# A nanobody meets an acidic helix

A glutamate on a helix of our target, a transporter from Bacteroidota, keeps mixed company: the starting nanobody brings it aromatic rings, hydrogen bonds and another negative charge. What does such a site want?

The target, possibly one domain of the protein: MDIEKSFEDQVNNPMHGIKLVEILEYLYELYGWNELGDRLGINCFLNKPTFKSSLKFLRKTPWARDKVESLYLSSNKQSETIKT

The starting nanobody: EVQLVESGGGVVQPGGSLRLSCAASGFTFRLYRMYWYRQAAGIERELIATIQVNGTTEYVDSVKGRFTISRDNSENTMYLQMNSLRAEDTGLYYCARKDFLEGGKLYWGQGTLVTVSS

Backbone model:
């Protein structure tokens, strides 16, 4: 299981080499907790959020992690330049 | 691990210029706001400039108009262009990044020495 996942994660993954904590810190700097919670419908970002609690929630909650990662990709698309 | 390495310090006369570099590794540099601090002898480190992910810059009044912070995300490097240097600019110059998981603690480089003297 882990070997298959590792192999598939290497192929054309725009998230390759980028940790979830780095994504969350980037989005926090860009939007802040309130905007993130409102945009994504993630209540734990609106109720006394911390980076630790938010990461723990995202790691346990696939639908929320998917929304965070999708927002990252759309927010970062043009600075990810040079894909040509 | 996060590493920050400053370079470009040296000895210059008042009115001179220097360009400092901060080479970053161990994290995705383009995703982070970066900071320049300096420390004169016997004084706590002071923030002098910051550059956001989008390139927006801020400076303390004592360096505004003389120093320019910039970044090159393709080289994982931040710069500080220092013009019209004064004796009071003498000190160790550090680049820094925040660690939000550790309560906003800063990762520091080892510093590069700038000496402004006649």

Every structure and outcome here comes from computation, not from an assay. Numbering runs sequentially along each chain rather than by an antibody scheme, and residues are the binder's unless assigned to the target. Each round mutates the incumbent, the best design so far.

## 1. T28N+Y32L

In CDR1, T28 hydrogen-bonds to target E22, while Y32 lies against target E22 and E25, hydrogen-bonding to the latter. If we introduce T28N+Y32L, should we expect improvement?

No, expect a decline, so we keep the starting design. The variant cannot be placed reliably, though we can suspect one cost: leucine has no hydroxyl to offer a glutamate.

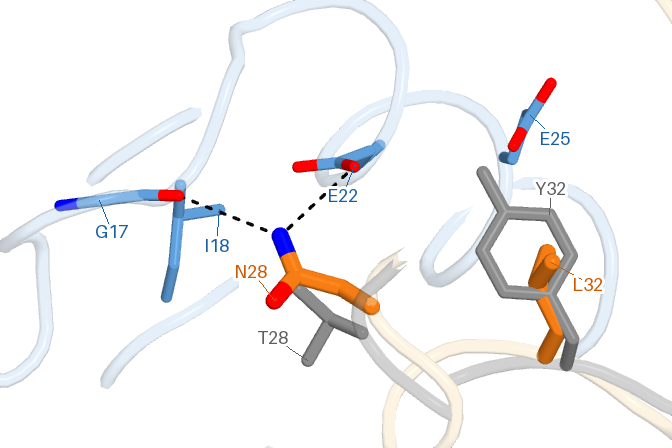
T28N+Y32L near target G17, I18, E22 and E25, with old side chains gray, new ones orange and target residues blue. Throughout, dashed lines are the polar contacts of just the one model drawn; the text counts only contacts that most of the models share.

## 2. Y32A+L101F

Y32A removes that same ring, and L101F enlarges a CDR3 leucine nestled against target V21, F51, K52 and L55. Does predicted binding go down?

Yes, it drops, and the pose becomes uncertain. Alanine may leave a gap, or phenylalanine may crowd the patch.

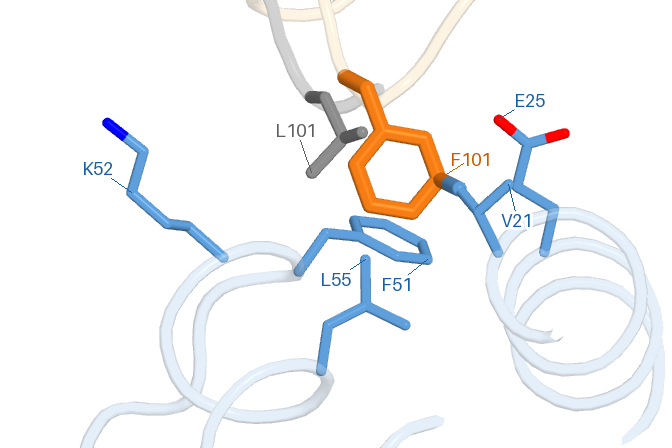
L101F among target V21, E25, F51, K52 and L55.

## 3. Y32A+Q52F

Now Y32A accompanies Q52F, at a CDR2 position without a lasting target contact. Is the interaction likely to be reinforced?

No, it is likely undermined. No dependable pose emerges. Losing the tyrosine's hold on target E22 and E25 is a plausible cause, but Y32A is not tested alone.

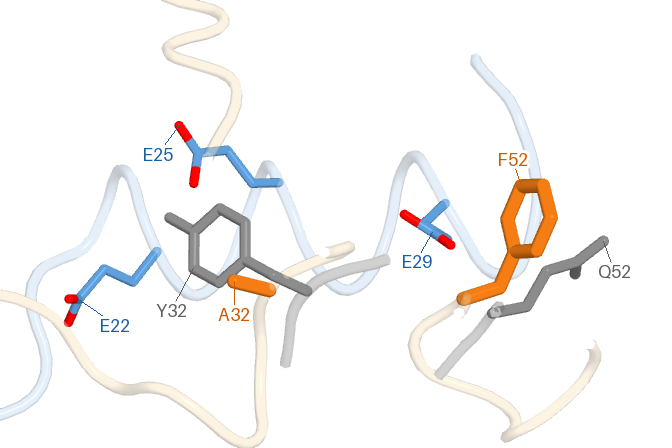
Y32A+Q52F with target E22, E25 and E29.

## 4. F27L+R30N

In CDR1, F27 only grazes target E22, whereas R30 hydrogen-bonds to target Y72 and N76. Should we consider F27L+R30N a downgrade?

Yes, a predicted downgrade, with no clear placement. Asparagine may be too short to reach arginine's partners, or F27 may help support the loop.

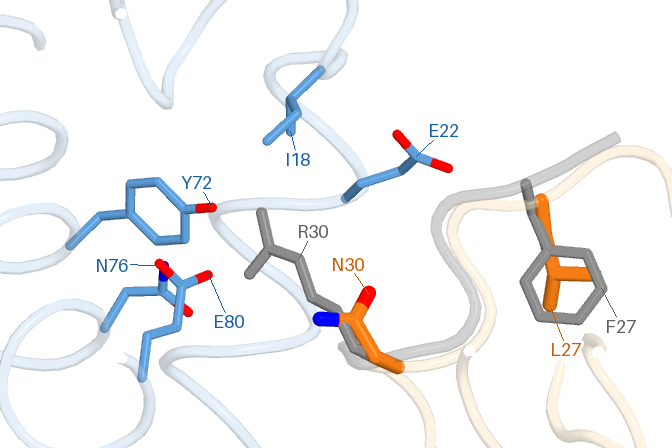
F27L+R30N with target I18, E22, Y72, N76 and E80.

## 5. T28Y+L101E

T28 bonds to target E22, and L101 covers the largely nonpolar patch around target F51. Should we expect T28Y+L101E to help?

No, expect weaker binding. The new contacts are uncertain, but burying a carboxylate is generally costly, and tyrosine may not fit where threonine does.

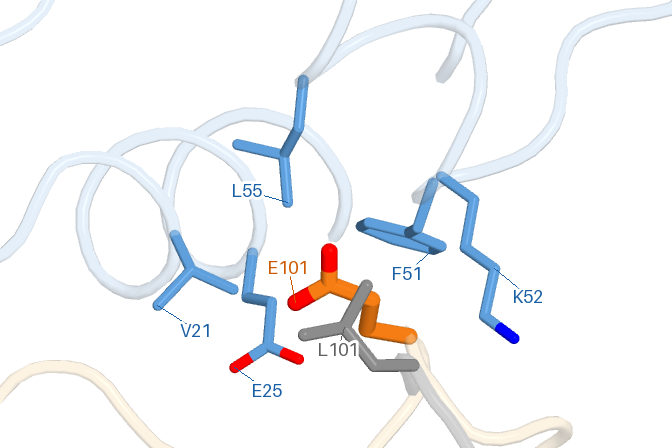
L101E, laid onto the incumbent's pose, near target V21, E25, F51, K52 and L55.

## 6. V53I+F100I

V53 in CDR2 rests on target Y26. F100 in CDR3 touches target E25, Y28, E29 and F51, with a backbone hydrogen bond to that E25. After V53I+F100I, does modelled binding fall?

Yes, it falls, leaving no trustworthy pose. Perhaps branching near the backbone suits position 100 poorly, or position 53 lacks room.

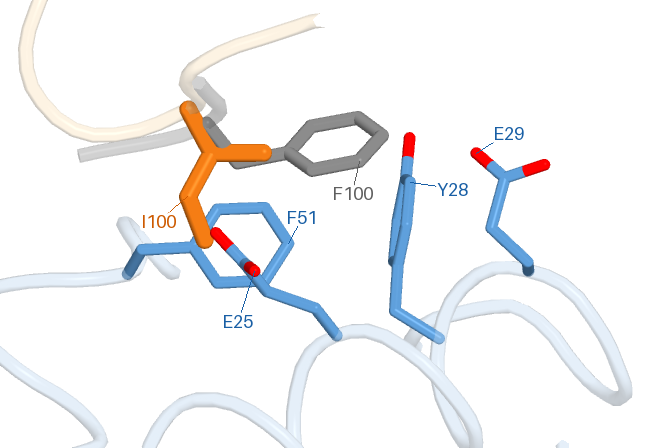
F100I, overlaid on the incumbent's pose, with target E25, Y28, E29 and F51.

## 7. R33L+D99N

R33 in CDR1 forms a salt bridge with target E29, while D99 in CDR3 holds a negative charge near target E25. Is R33L+D99N likely to strengthen the interaction?

No, it is likely left about as it is, and the incumbent stays. L33 merely brushes target E29, and N99 has no steady partner. Losing an attraction and relieving a repulsion may roughly cancel.

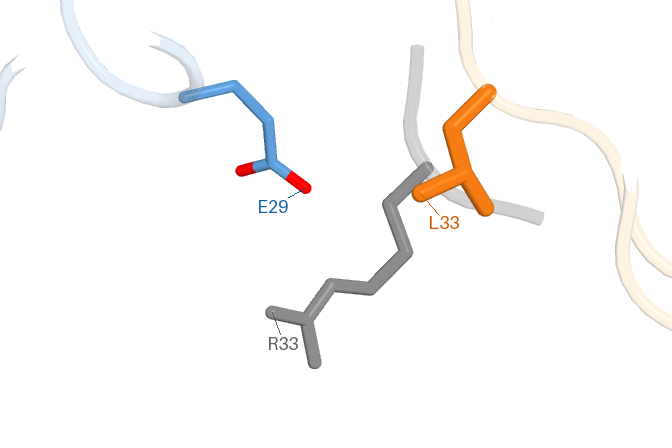
R33L beside target E29.

## 8. R30T+F100V

These mutations shorten both the arginine reaching target Y72 and N76 and the residue lying over target E25. Is R30T+F100V a step down?

Yes, the prediction is a step down. Without a reliable pose, we can only suspect lost reach at 30 or awkward branching at 100.

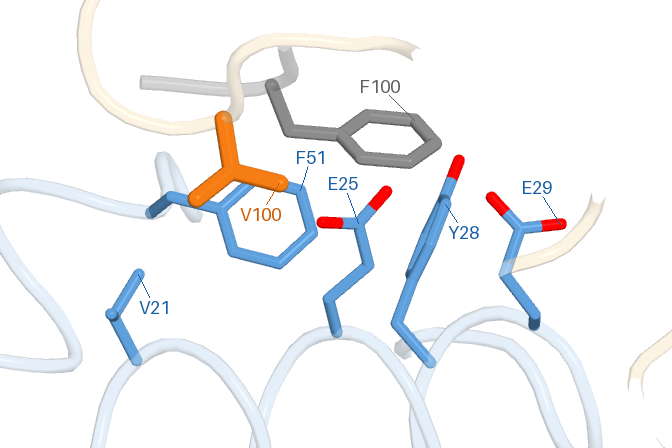
F100V with target V21, E25, Y28, E29 and F51.

## 9. T28K+D99S

T28K makes the partner of target E22 positive, and D99S removes the acid near target E25. Should we expect a better binder?

No, expect a poorer one, with its placement unresolved. Both charge changes look sensible, so threonine's compact hydrogen-bonding geometry may matter more, although serine could share the blame.

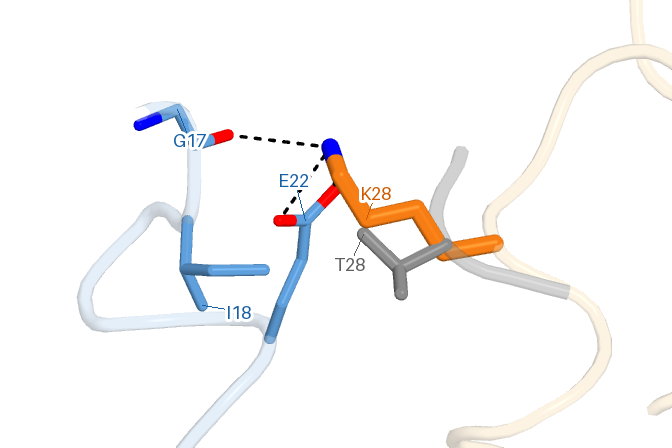
T28K near target G17, I18 and E22.

## 10. R30H+R97Y

R30 bonds to target Y72 and N76, and R97 in CDR3 lightly touches target E25. After R30H+R97Y, does computed binding weaken?

Yes, it weakens, and the contacts cannot be read. Giving up two positive charges plausibly hurts against an acidic surface.

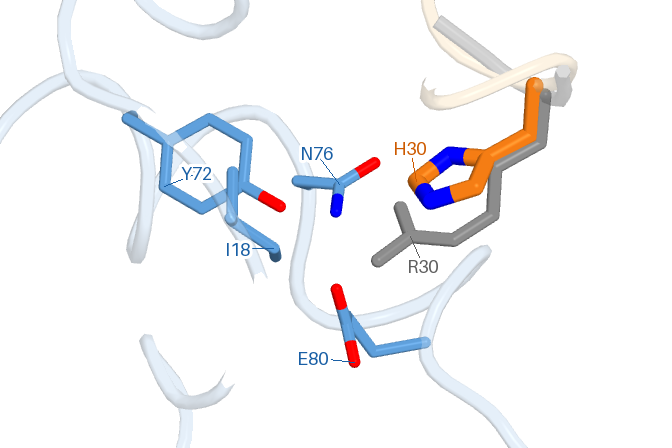
R30H, laid onto the incumbent's pose, with target I18, Y72, N76 and E80.

## 11. Y32H+F100Q

Y32 and F100 both press on target E25. Is Y32H+F100Q likely to tighten the interaction?

No, it likely loosens it. Both replacements can donate hydrogen bonds, but perhaps not from suitable distances; no pose is firm enough to tell us.

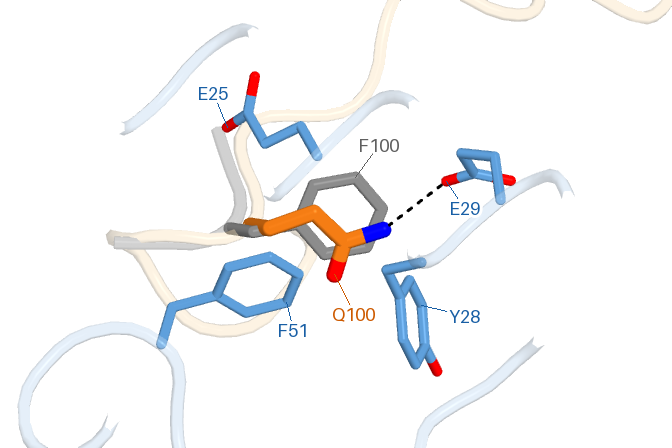
F100Q with target E25, Y28, E29 and F51.

## 12. Q52F+E102D

Neither Q52 nor the CDR3 residue E102 touches the target consistently. Does Q52F+E102D count as a downgrade?

Yes, it is a computed downgrade, without a settled pose. The contacts do not explain this one.

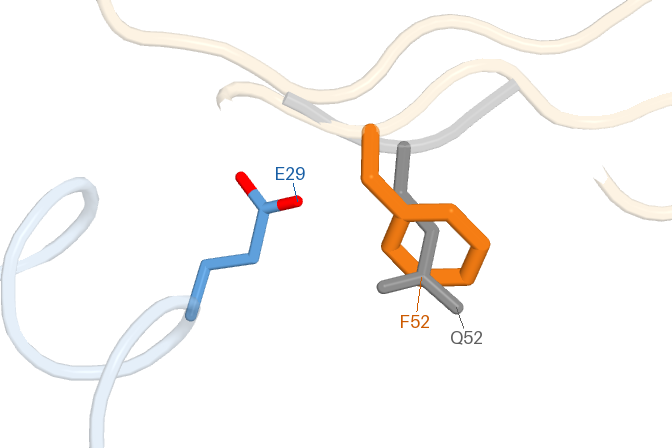
Q52F near target E29.

## 13. L31K+L101Y

L31 in CDR1 tucks against target E22, Y26 and Y72, and L101 occupies the patch by target F51. If we introduce L31K+L101Y, should we expect a gain?

No, expect a loss. The binding geometry is uncertain, but either site may prefer a compact, greasy side chain to a charged or bulky one.

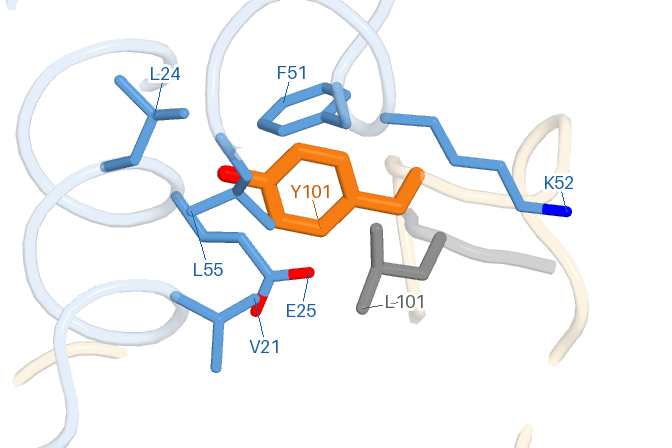
L101Y, overlaid on the incumbent's pose, among target V21, L24, E25, F51, K52 and L55.

## 14. R97E+F100Y

R97E reverses a charge at the edge of target E25, and F100Y adds a hydroxyl to the ring covering it. Does predicted binding decline?

Yes, it declines, with no convincing pose. Repulsion between glutamates is a reasonable guess, though we cannot clear the tyrosine.

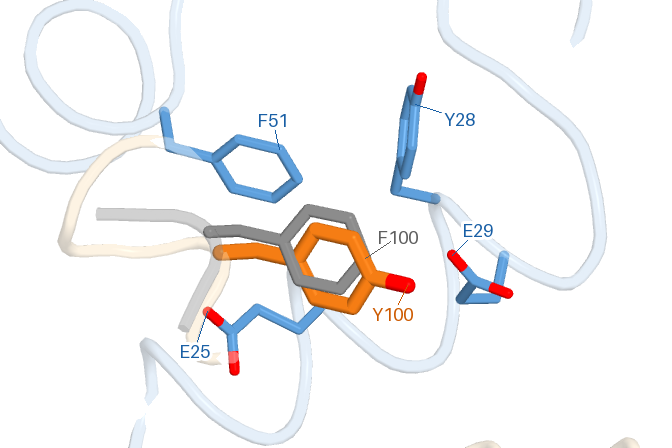
F100Y, laid onto the incumbent's pose, with target E25, Y28, E29 and F51.

## 15. R30Y+F100D

R30Y replaces the partner of target Y72 and N76, while F100D changes the ring touching target E25 and E29. Is the interface likely to be reinforced?

No, it is likely weakened. The variant has no reliable placement; an aspartate between two acids may be repelled, and arginine's bonds may be missed.

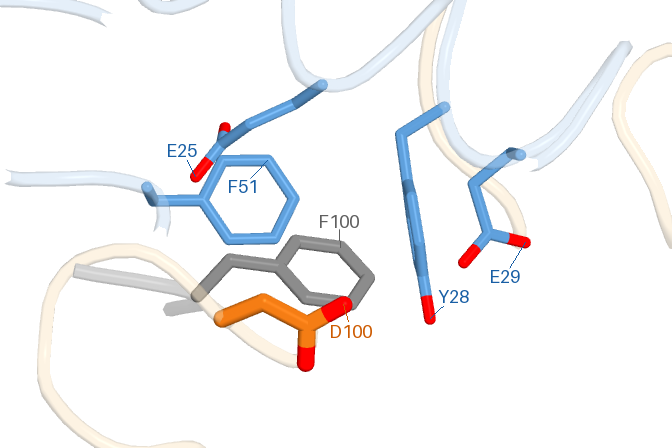
F100D, overlaid on the incumbent's pose, with target E25, Y28, E29 and F51.

## 16. Q52K+F100N

Q52 has no regular partner, and F100 spans target E25, Y28, E29 and F51. Should we consider Q52K+F100N a downgrade?

No, it is a large predicted upgrade and becomes the incumbent. N100 keeps the backbone bond to target E25, adds a side-chain hydrogen bond to it, and still lies against target E25 and F51. Binder K52 just grazes target E29. Elsewhere, R33 settles against target E29 and V53 against target E29 and L30, while Y32 loses its hydrogen bond to target E25.

A short, neutral amide may suit this glutamate better than the longer glutamine or charged aspartate, and lysine may add electrostatic attraction. Neither mutation is tested alone, so we cannot divide the credit.

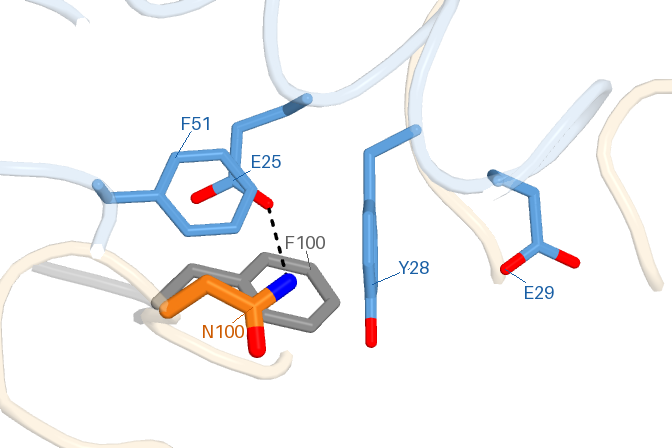
F100N with target E25, Y28, E29 and F51.

## 17. T57G+D99N

In the new incumbent, T57 in CDR2 makes no steady target contact, and D99 still sits near the like charge of target E25. If we add T57G+D99N, should we expect improvement?

Yes, improvement is expected, and both mutations are kept. G57 has no steady contact either, and N99 only skims target E25. That glutamate, however, gains a salt bridge with R97 and regains its hydrogen bond with Y32, while V53 lets go of target E29 and L30.

Neutralizing position 99 may free R97 to engage the target. This fits round 7, where R33L could have masked a benefit, but T57G may also contribute.

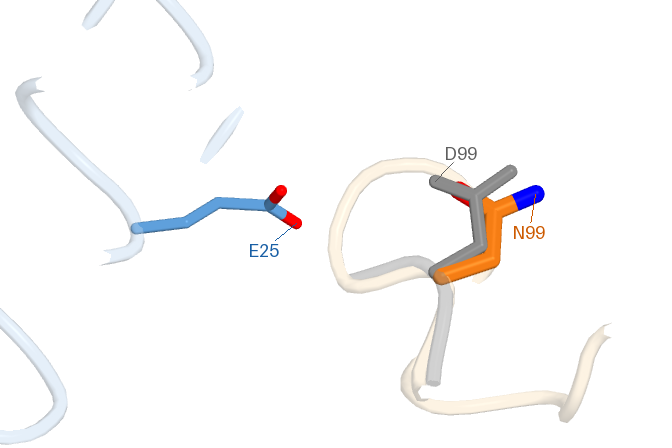
D99N beside target E25.

## What does this target want?

The best design carries Q52K+T57G+D99N+F100N. Its predicted binding is far better than that of the start, and its interface is modelled with moderate confidence.

Its sequence: EVQLVESGGGVVQPGGSLRLSCAASGFTFRLYRMYWYRQAAGIERELIATIKVNGTGEYVDSVKGRFTISRDNSENTMYLQMNSLRAEDTGLYYCARKNNLEGGKLYWGQGTLVTVSS

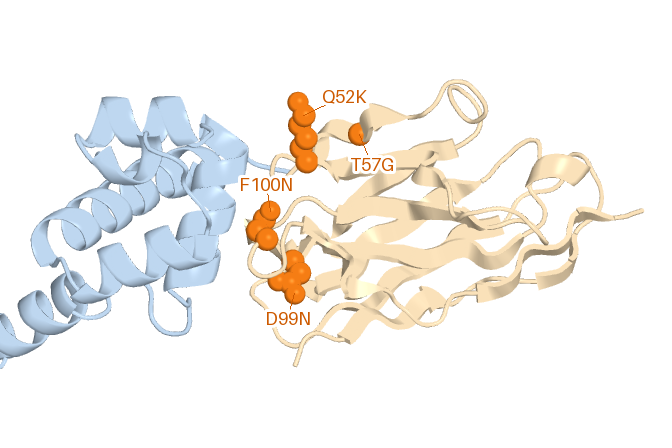
The final complex, with the target pale blue, the binder pale orange and side chains differing from the start as orange spheres.

The predictions favor hydrogen-bond donors and well-placed positive charges along the acidic helix. Target E25 takes Y32, R97 and a small amide at 100, preferably with a neutral neighbour at 99. Target E22 takes the compact hydroxyl of T28, and target E29 pairs with R33. The long R30 reaches target Y72 and N76 and, in the final model, forms a salt bridge with target E80.

They also favor modest aliphatic side chains for packing: L31 and V53 by target Y26, and L101 against target V21, F51, K52 and L55.

They disfavor acids near target E25, replacing T28, R30 or Y32, and adding bulk or charge at the two leucines. Because every mutation comes paired with another, each of these preferences remains an inference.